Substitutions in a nanobody directed at a bacterial dehydratase

The site on 4a-hydroxytetrahydrobiopterin dehydratase from a Nitrospirota bacterium poses a problem of mixed chemistry. Its largely helical surface sets aromatic and aliphatic side chains among acidic and basic ones, so a binder must cover nonpolar patches while leaving polar groups either paired or in water. The binder here is a 122-residue nanobody (VHH). All structures and binding effects are computed predictions, not measurements.

Target sequence: METAMDSGWIESGSAIEREFTFSSYLDGAKFAATVAEKAEEVAHHPDIVIGYKKVKIITTTHDRGDTVTQKDINLANEIDTLYQAG

Starting nanobody: EVQLQASGGGLVQAGGSLRLSCAASGSSFTVLQMAWYRQSPGKERELVAKSSLKGITYADSVKGRFTISNDAAKNTVDLQMNSLKPEDTAVYYCNAIAFVRGPSGSTLENVWGQGTQVTVSS

Predicted structure:
């Protein structure tokens, strides 16, 4: 049984995910693009799903059969920092 | 590097209006949040209005009189100040949180503009 973490990330199968909310669709898209830039910098890439005034981010490590690793935790922390600062 | 340029301050009679403007410029950045703060002599700097990813926030003392608006294409934020009171007299500062790409990685920067004086006479 997966439970929500204090940071708002939850485990879902072999990944962790979090949904972020925004005051506008465009603010969500801007956040998603910023996350993508950070992901490229650290060479670890999440799935980013842009919905209406919300963005869901899903991260796992694929190269060993999909599992959550420290790379995913580090990326999640970076993403949280970007959202909290905005 | 990111710089903020504020304009629009001045002297106005009570009941009047002023519009402040702030533009962010530089290279390789994304503005995540823009805000206006103000500071009167002997007092702490206080938030006036903020435009963030999560929405707009106003100080209670300015709600209904001040309106913040931004233009994402120009990286500008304006503060329309209506029904001004002598108590609004202060130096107004614009502020931004920016995601800045640099040679050794990206950073979050808290950037402040130069203050602009707003004086409201009775």
């Amino acid at each position: 049984m997966e439970t929500a973490m204090d940071s708002g990330w939850i485990e879902s199968g072999s990944a962790i995910e979090r949904e972020f909310t925004f005051s506008s669709y465009l603010d969500g898209a801007k956040f998603a693009a910023t996350v993508a830039e950070k992901a490229e910098e650290v060479a670890h890439h999440p799935d980013i799903v842009i919905g209406y005034k919300k963005v869901k981010i899903i991260t796992t490590t694929h190269d060993r059969g999909d599992t959550v690793t420290q790379k995913d935790i580090n990326l999640a922390n970076e993403i949280d920092t970007l959202y909290q600062a905005g | 590097e990111v710089q903020l340029q504020a304009s629009g301050g001045g002297l106005v009679q009570a009941g009047g209006s002023l519009r402040l403007s702030c533009a962010a410029s530089g290279s390789s950045f994304t503005v995540l949040q823009m805000a206006w703060y103000r500071q009167s002599p002997g007092k702490e700097r206080e938030l006036v209005a903020k435009s963030s990813l999560k929405g707009i926030t106003y100080a209670d003392s300015v709600k209904g009189r001040f309106t913040i608006s931004n233009d994402a294409a120009k990286n500008t934020v304006d503060l329309q100040m209506n029904s001004l009171k002598p108590e609004d007299t202060a130096v107004y500062y614009c502020n931004a949180i920016a995601f800045v790409r640099g040679p050794s990685g990206s950073t979050l920067e808290n950037v402040w503009g130069q203050g602009t004086q707003v004086t409201v006479s009775s």

Numbering is sequential along each chain and follows no antibody scheme. Target residues are labelled as such, and all others belong to the nanobody. Each trial modifies the current lead, the best design up to that point.

Trial 1. L53Y replaces a CDR2 leucine that rests against target F22, D27 and G86 and forms backbone hydrogen bonds with target S23 and G86. The substitution makes predicted binding much weaker and is dropped. No reliable complex emerges, but the larger ring may be hard to seat with the loop's present sequence.

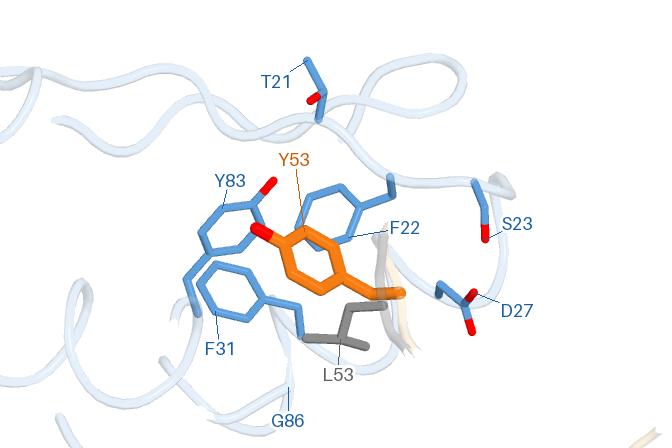
L53Y overlaid on the earlier pose near target F22, S23, D27 and G86, with the old side chain gray, the new one orange and target residues blue. These views use one predicted model apiece and draw its polar contacts as dashes; the text goes by what most predictions agree on, which may be fewer bonds.

Trial 2. L32F enlarges a CDR1 residue that only grazes target T34, L82 and G86. Following L32F, the nanobody is predicted to bind far more weakly, so leucine stays. The variant's placement is uncertain; there may be too little room here for a rigid ring.

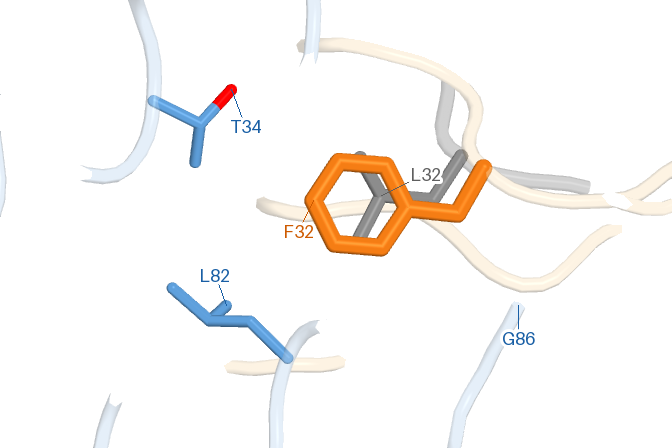
L32F beside target T34, L82 and G86.

Trial 3. L53F+F99I changes both the leucine beside target F22 and D27 and a CDR3 phenylalanine lying against target T34, K38 and L82. The sequence containing this pair is predicted to bind much more loosely and is set aside. It gives no dependable structure. Both side chains remain hydrophobic, which suggests that shape matters, though neither can be blamed individually.

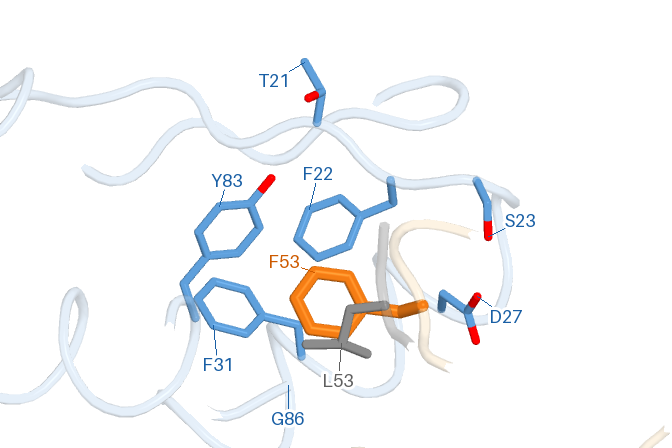
L53F overlaid on the earlier pose near target F22, D27, F31 and G86.

Trial 4. F99E puts a carboxylate in place of the ring that covers target T34, K38 and L82. By the model's reckoning, this variant is a far weaker binder than the current lead, which is kept. Its contacts are unresolved. Lost nonpolar packing is a likely cost, perhaps compounded by repulsion from target E37.

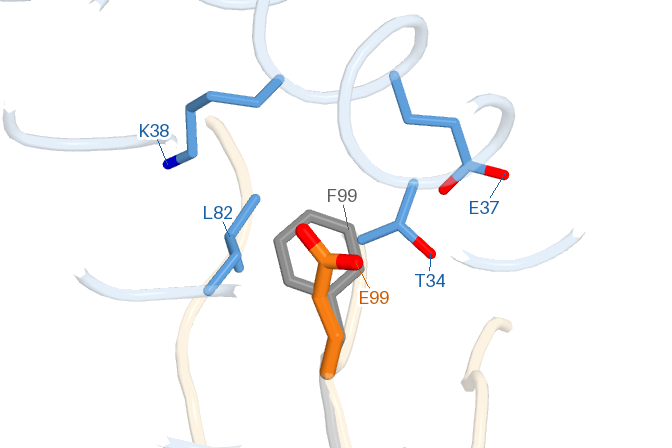
F99E overlaid on the earlier pose near target T34, E37, K38 and L82.

Trial 5. F99G+S106N removes the same ring and alters a CDR3 serine that hydrogen-bonds to target E41 through both side chain and backbone. With the pair in place, predicted binding falls sharply, and neither is kept. No trustworthy pose results. Glycine plausibly leaves a gap and loosens the loop, but its effect cannot be separated from that of asparagine.

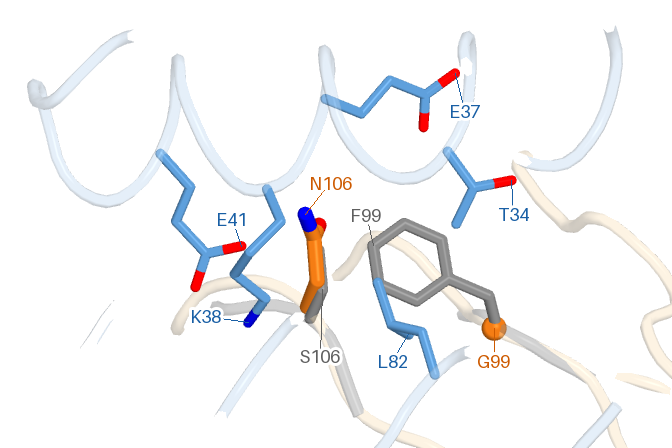
F99G+S106N overlaid on the earlier pose near target T34, K38, E41 and L82.

Trial 6. I56K+I97V changes a CDR2 residue with no lasting target contact and shortens a CDR3 residue touching target A85. The pair makes predicted binding stronger, and the variant becomes the current lead. K56 stays clear of the target, while V97 still meets target A85. Elsewhere, Q33 gains a hydrogen bond to the backbone of target A85, and L53 reaches target F31. The nanobody may settle more closely, through either substitution or both.

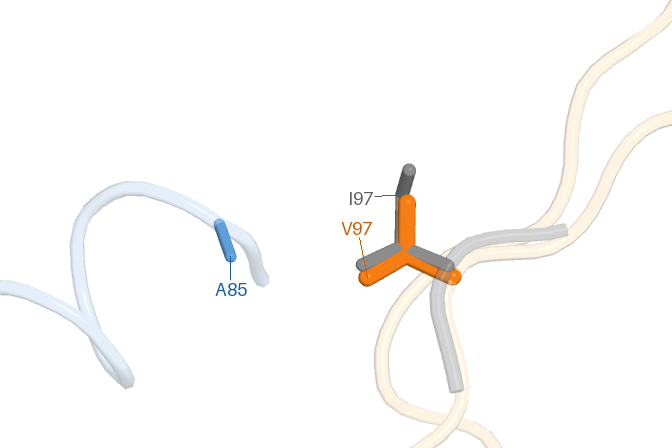
I97V beside target A85.

Trial 7. K54L+G105N replaces a CDR2 lysine that lies against target Y83 and bonds to its backbone, along with a CDR3 glycine skimming target E41. Following these substitutions, the nanobody is expected to bind far more weakly, and both are discarded. The complex is poorly defined. Leucine cannot supply the lysine's hydrogen bond, and asparagine may restrict a turn that needs glycine.

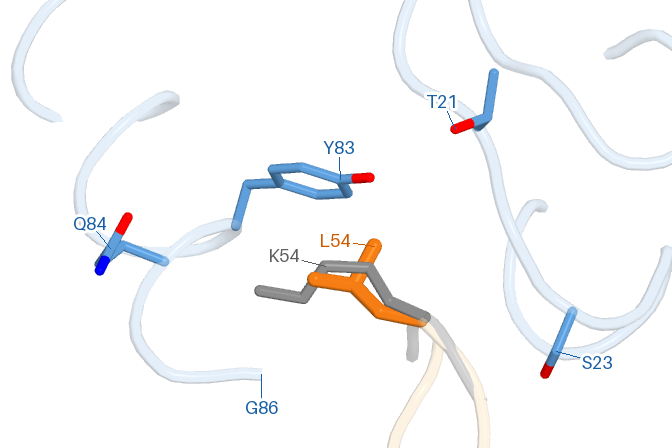
K54L overlaid on the earlier pose near target S23, Y83, Q84 and G86.

Trial 8. K54V+S106H alters the lysine at target Y83 and the serine that now bonds to target K38 and E41. The sequence containing both is predicted to bind much more loosely, leaving the current lead unchanged. No convincing arrangement is found. Disturbing two polar contact points at once could account for the loss.

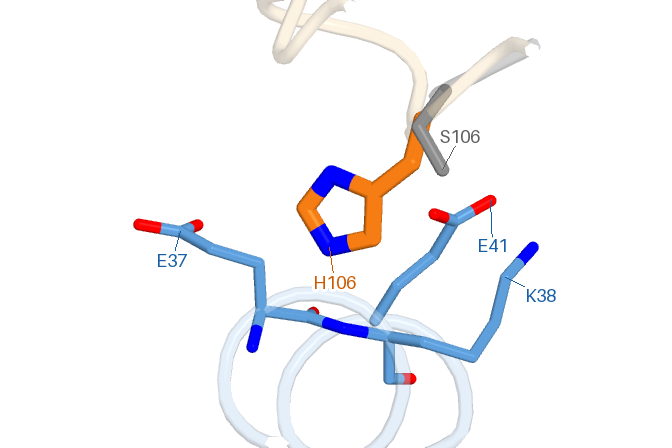
S106H overlaid on the earlier pose near target E37, K38 and E41.

Trial 9. L53D+K54Y changes adjacent CDR2 residues, the first touching target F22, D27, F31 and G86, the second target Y83. By the model's reckoning, the variant is a much weaker binder than the current lead, and it is dropped. Its contacts cannot be assigned. An aspartate among phenylalanines and beside target D27 is probably costly, although the tyrosine may also contribute.

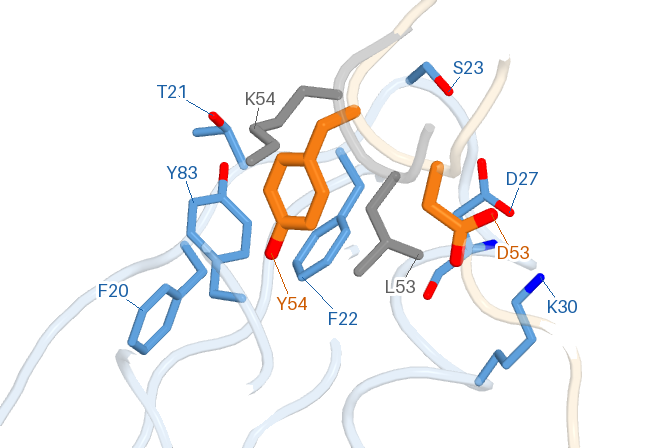
L53D+K54Y overlaid on the earlier pose near target F22, S23, D27 and Y83.

Trial 10. Q33R replaces a CDR1 glutamine that bonds to the backbone of target A85 and touches target G86. With Q33R in place, predicted binding rises, and it joins I56K+I97V in the current lead. R33 keeps the contact with target G86, and L108 in CDR3 reaches target T81. This model lacks both the glutamine's hydrogen bond and that from K54 to target Y83, so the contacts explain little. Arginine may be attracted to a terminal carboxylate, since target G86 ends the modelled chain.

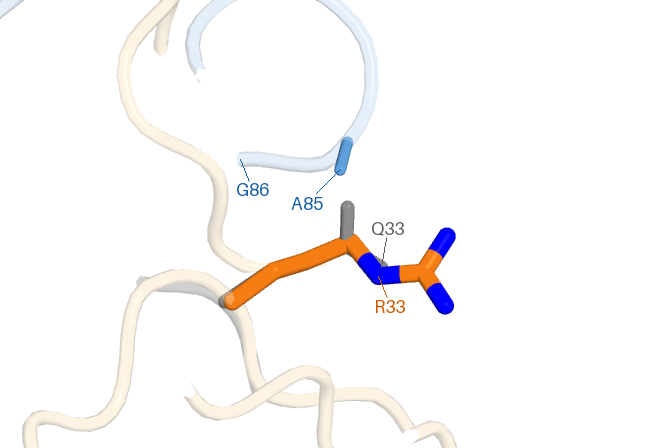
Q33R beside target A85 and G86.

Trial 11. L53Y is made in this new background, where the leucine touches target F22, D27, F31, Y83 and G86. The substitution makes predicted binding much weaker and is not retained. Y53 keeps those neighbours and hydrogen-bonds to the backbone of target L82, Y83 and G86. However, T30 and V31 lose their hold on target K30, and V97 leaves target A85. The local gains may come at the price of shifting the other loops.

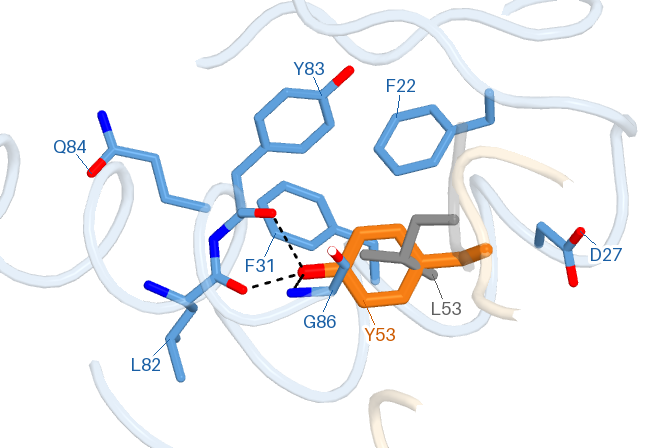
L53Y among target F22, D27, F31, L82, Y83 and G86.

Trial 12. L32K+G105K places lysines at two marginal contacts, the first near target T34, L82 and G86, the second near target E41. Following this pair, the nanobody is predicted to bind far more weakly, and the current lead stands. No binding mode is well supported. Either a partly buried charge at 32 or lost glycine flexibility at 105 could be responsible.

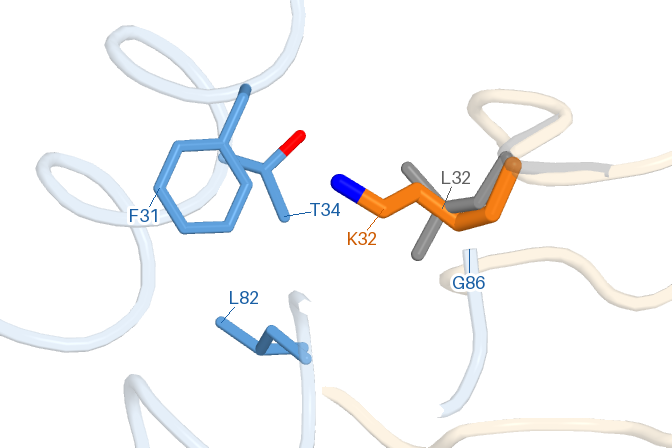
L32K overlaid on the earlier pose near target F31, T34, L82 and G86.

Trial 13. L53Y+F99Y changes the leucine in the target's aromatic patch and the phenylalanine now resting on target T34, E37 and L82. The sequence containing both is predicted to bind more loosely and is set aside. Y53 behaves as in trial 11, with the same losses at target K30 and A85. Y99 lies against target T34, K38 and L82 and hydrogen-bonds to target E41. The penalty is smaller than for L53Y alone, so that bond may partly compensate.

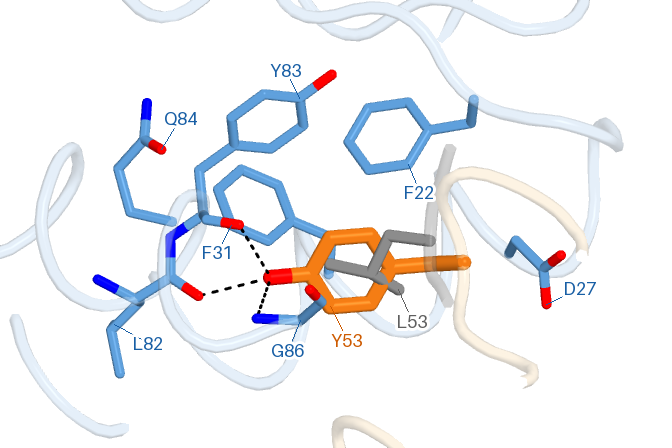
L53Y, from L53Y+F99Y, among target F22, D27, F31, Y83 and G86.

Trial 14. T30Q+K54N alters a CDR1 threonine touching target K30 and the lysine touching target Y83. By the model's reckoning, this variant is a weaker binder than the current lead, which is kept. Both contacts persist, and new hydrogen bonds link N54 to target Y83 and the CDR2 backbone to target S23. V31, however, loses its bond to target K30, and L108 leaves target T81. These losses may outweigh the gains.

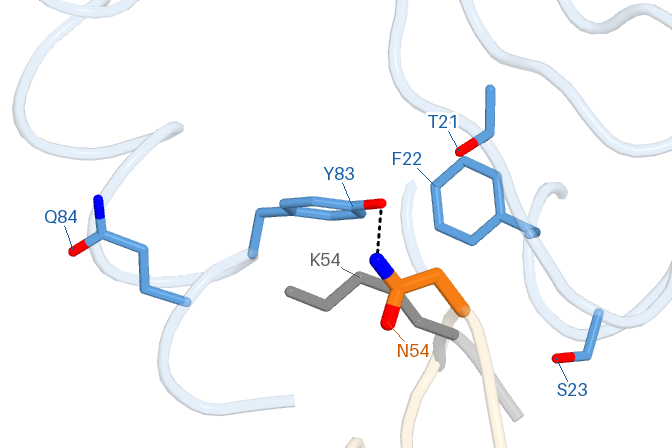
K54N near target T21, F22, S23, Y83 and Q84.

Trial 15. L53Y+K54H replaces the leucine among target F22, D27, F31, Y83 and G86 and the lysine against target Y83. With both in place, predicted binding rises, and the variant becomes the current lead. Y53 keeps the leucine's neighbours and its backbone bond to target S23, while H54 lies against target Y83. T30 and V31 again release target K30, but the backbone of framework residue A72 now bonds to it. Because L53Y alone is strongly unfavorable in the same background, histidine appears to let the tyrosine seat productively. K54H alone is untested.

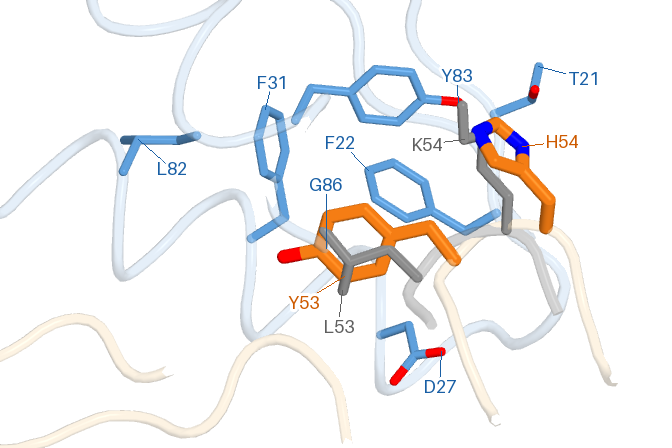
L53Y+K54H among target F22, D27, F31, Y83 and G86.

Trial 16. R101I+S106Y changes a CDR3 arginine touching target E37 and the serine bonded to target K38 and E41. The pair makes predicted binding weaker and is dropped. I101 still meets target E37, and Y106 rests on and bonds to target K38 and E41 while also bonding to target E78. The contacts do not explain the decline, although removing a positive charge near these glutamates might.

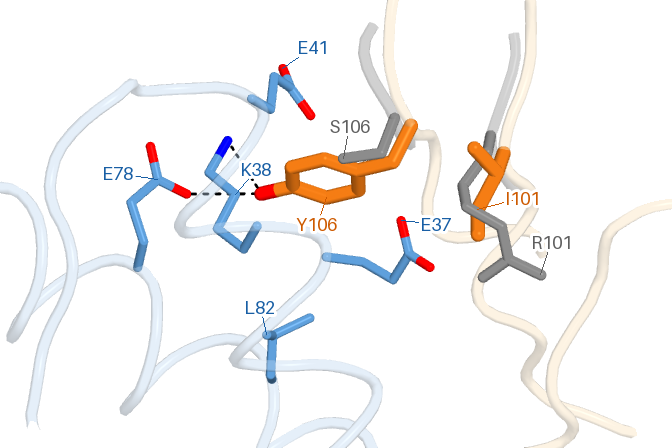
R101I+S106Y near target E37, K38, E41 and E78.

Trial 17. G55R+G105L replaces a CDR2 glycine whose backbone now bonds to target S23 and the glycine at the edge of target E41. Following these substitutions, the nanobody is expected to bind more weakly, so both glycines stay. R55 has no persistent contact, and L105 remains marginal. T30 regains target K30, but H54 leaves target Y83 and S106 loses its bond to target K38, suggesting that both loops shift.

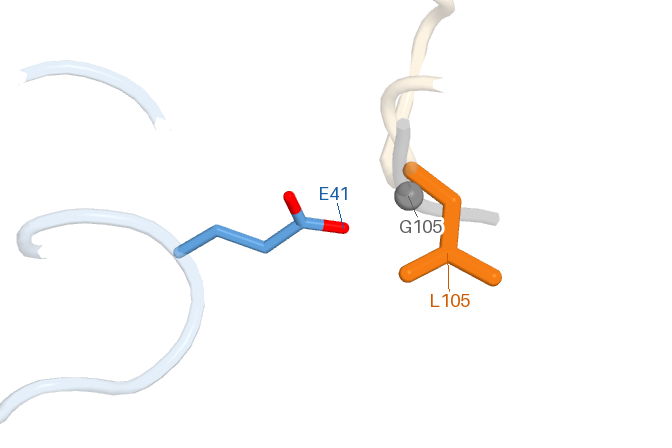
G105L beside target E41.

Trial 18. G55Y changes only the glycine bonded to target S23. The sequence containing G55Y is predicted to bind much more loosely and is discarded. Its placement is unreliable. As with arginine, a large side chain probably hinders the close approach of this backbone.

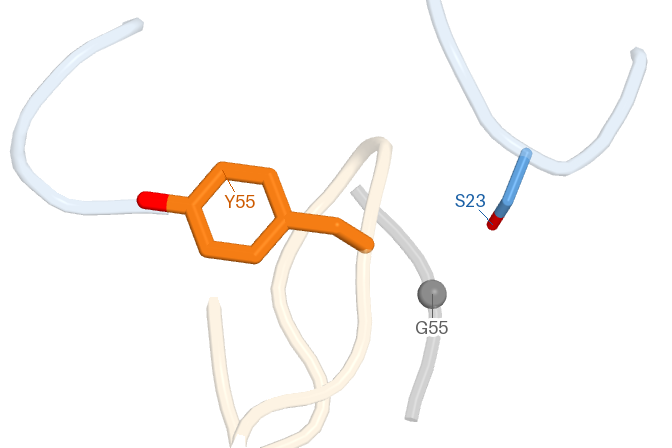
G55Y beside target S23.

Trial 19. Y53R+G55D introduces charges at the tyrosine among target F22, F31 and Y83 and at the glycine bonded to target S23. By the model's reckoning, the variant is a far weaker binder than the current lead, and it is not kept. No credible complex is obtained. Lost aromatic packing, a distorted loop or both may be the cause.

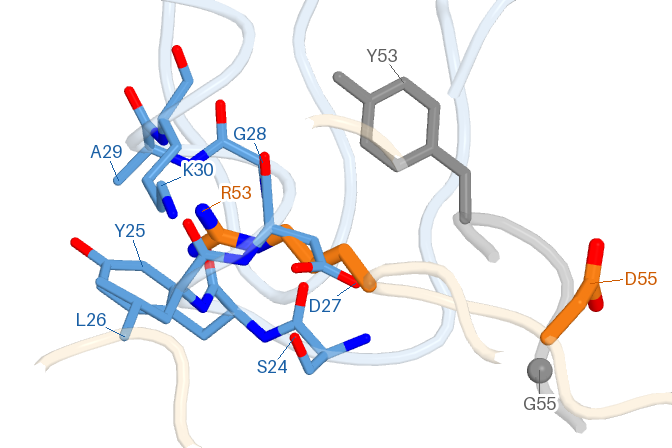
Y53R+G55D overlaid on the earlier pose near target Y25, L26, D27 and K30.

The best design is that of trial 15, carrying Q33R+L53Y+K54H+I56K+I97V. It is predicted to bind far more strongly than the starting nanobody, and its interface is modelled with confidence.

Final nanobody: EVQLQASGGGLVQAGGSLRLSCAASGSSFTVLRMAWYRQSPGKERELVAKSSYHGKTYADSVKGRFTISNDAAKNTVDLQMNSLKPEDTAVYYCNAVAFVRGPSGSTLENVWGQGTQVTVSS

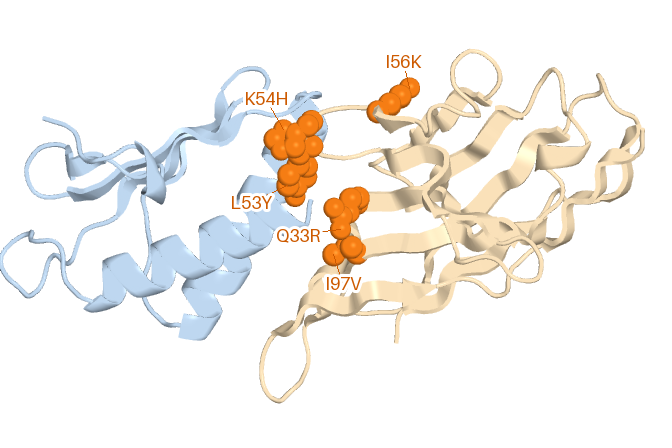
The final complex, with the target pale blue, the nanobody pale orange and side chains that differ from the start as orange spheres.

The predictions favor a binder that covers two nonpolar patches and pairs with the polar groups around them. At target F22, F31 and Y83, the preferred combination is Y53 with H54, followed by a glycine at 55 whose backbone meets target S23. At target T34 and L82, an aromatic residue at 99 is favored, with the aliphatic L108 covering target L82 and A85. Around these patches, R33 engages target A85 and G86, R101 lies against target E37, and the small, polar S106 bonds to target K38 and E41. Framework residues A72 and N75 hold target K30.

The predictions disfavor an acid at 99, a phenyl ring at 32, a bulky residue at 55, and an aromatic residue at 53 while lysine remains at 54. Charges at 32 or 53 and replacements of G105 or S106 also warrant caution, although they appear only in paired substitutions. Added hydrogen bonds do not by themselves improve predicted binding, so each side chain is best judged together with its neighbours and the contacts it displaces.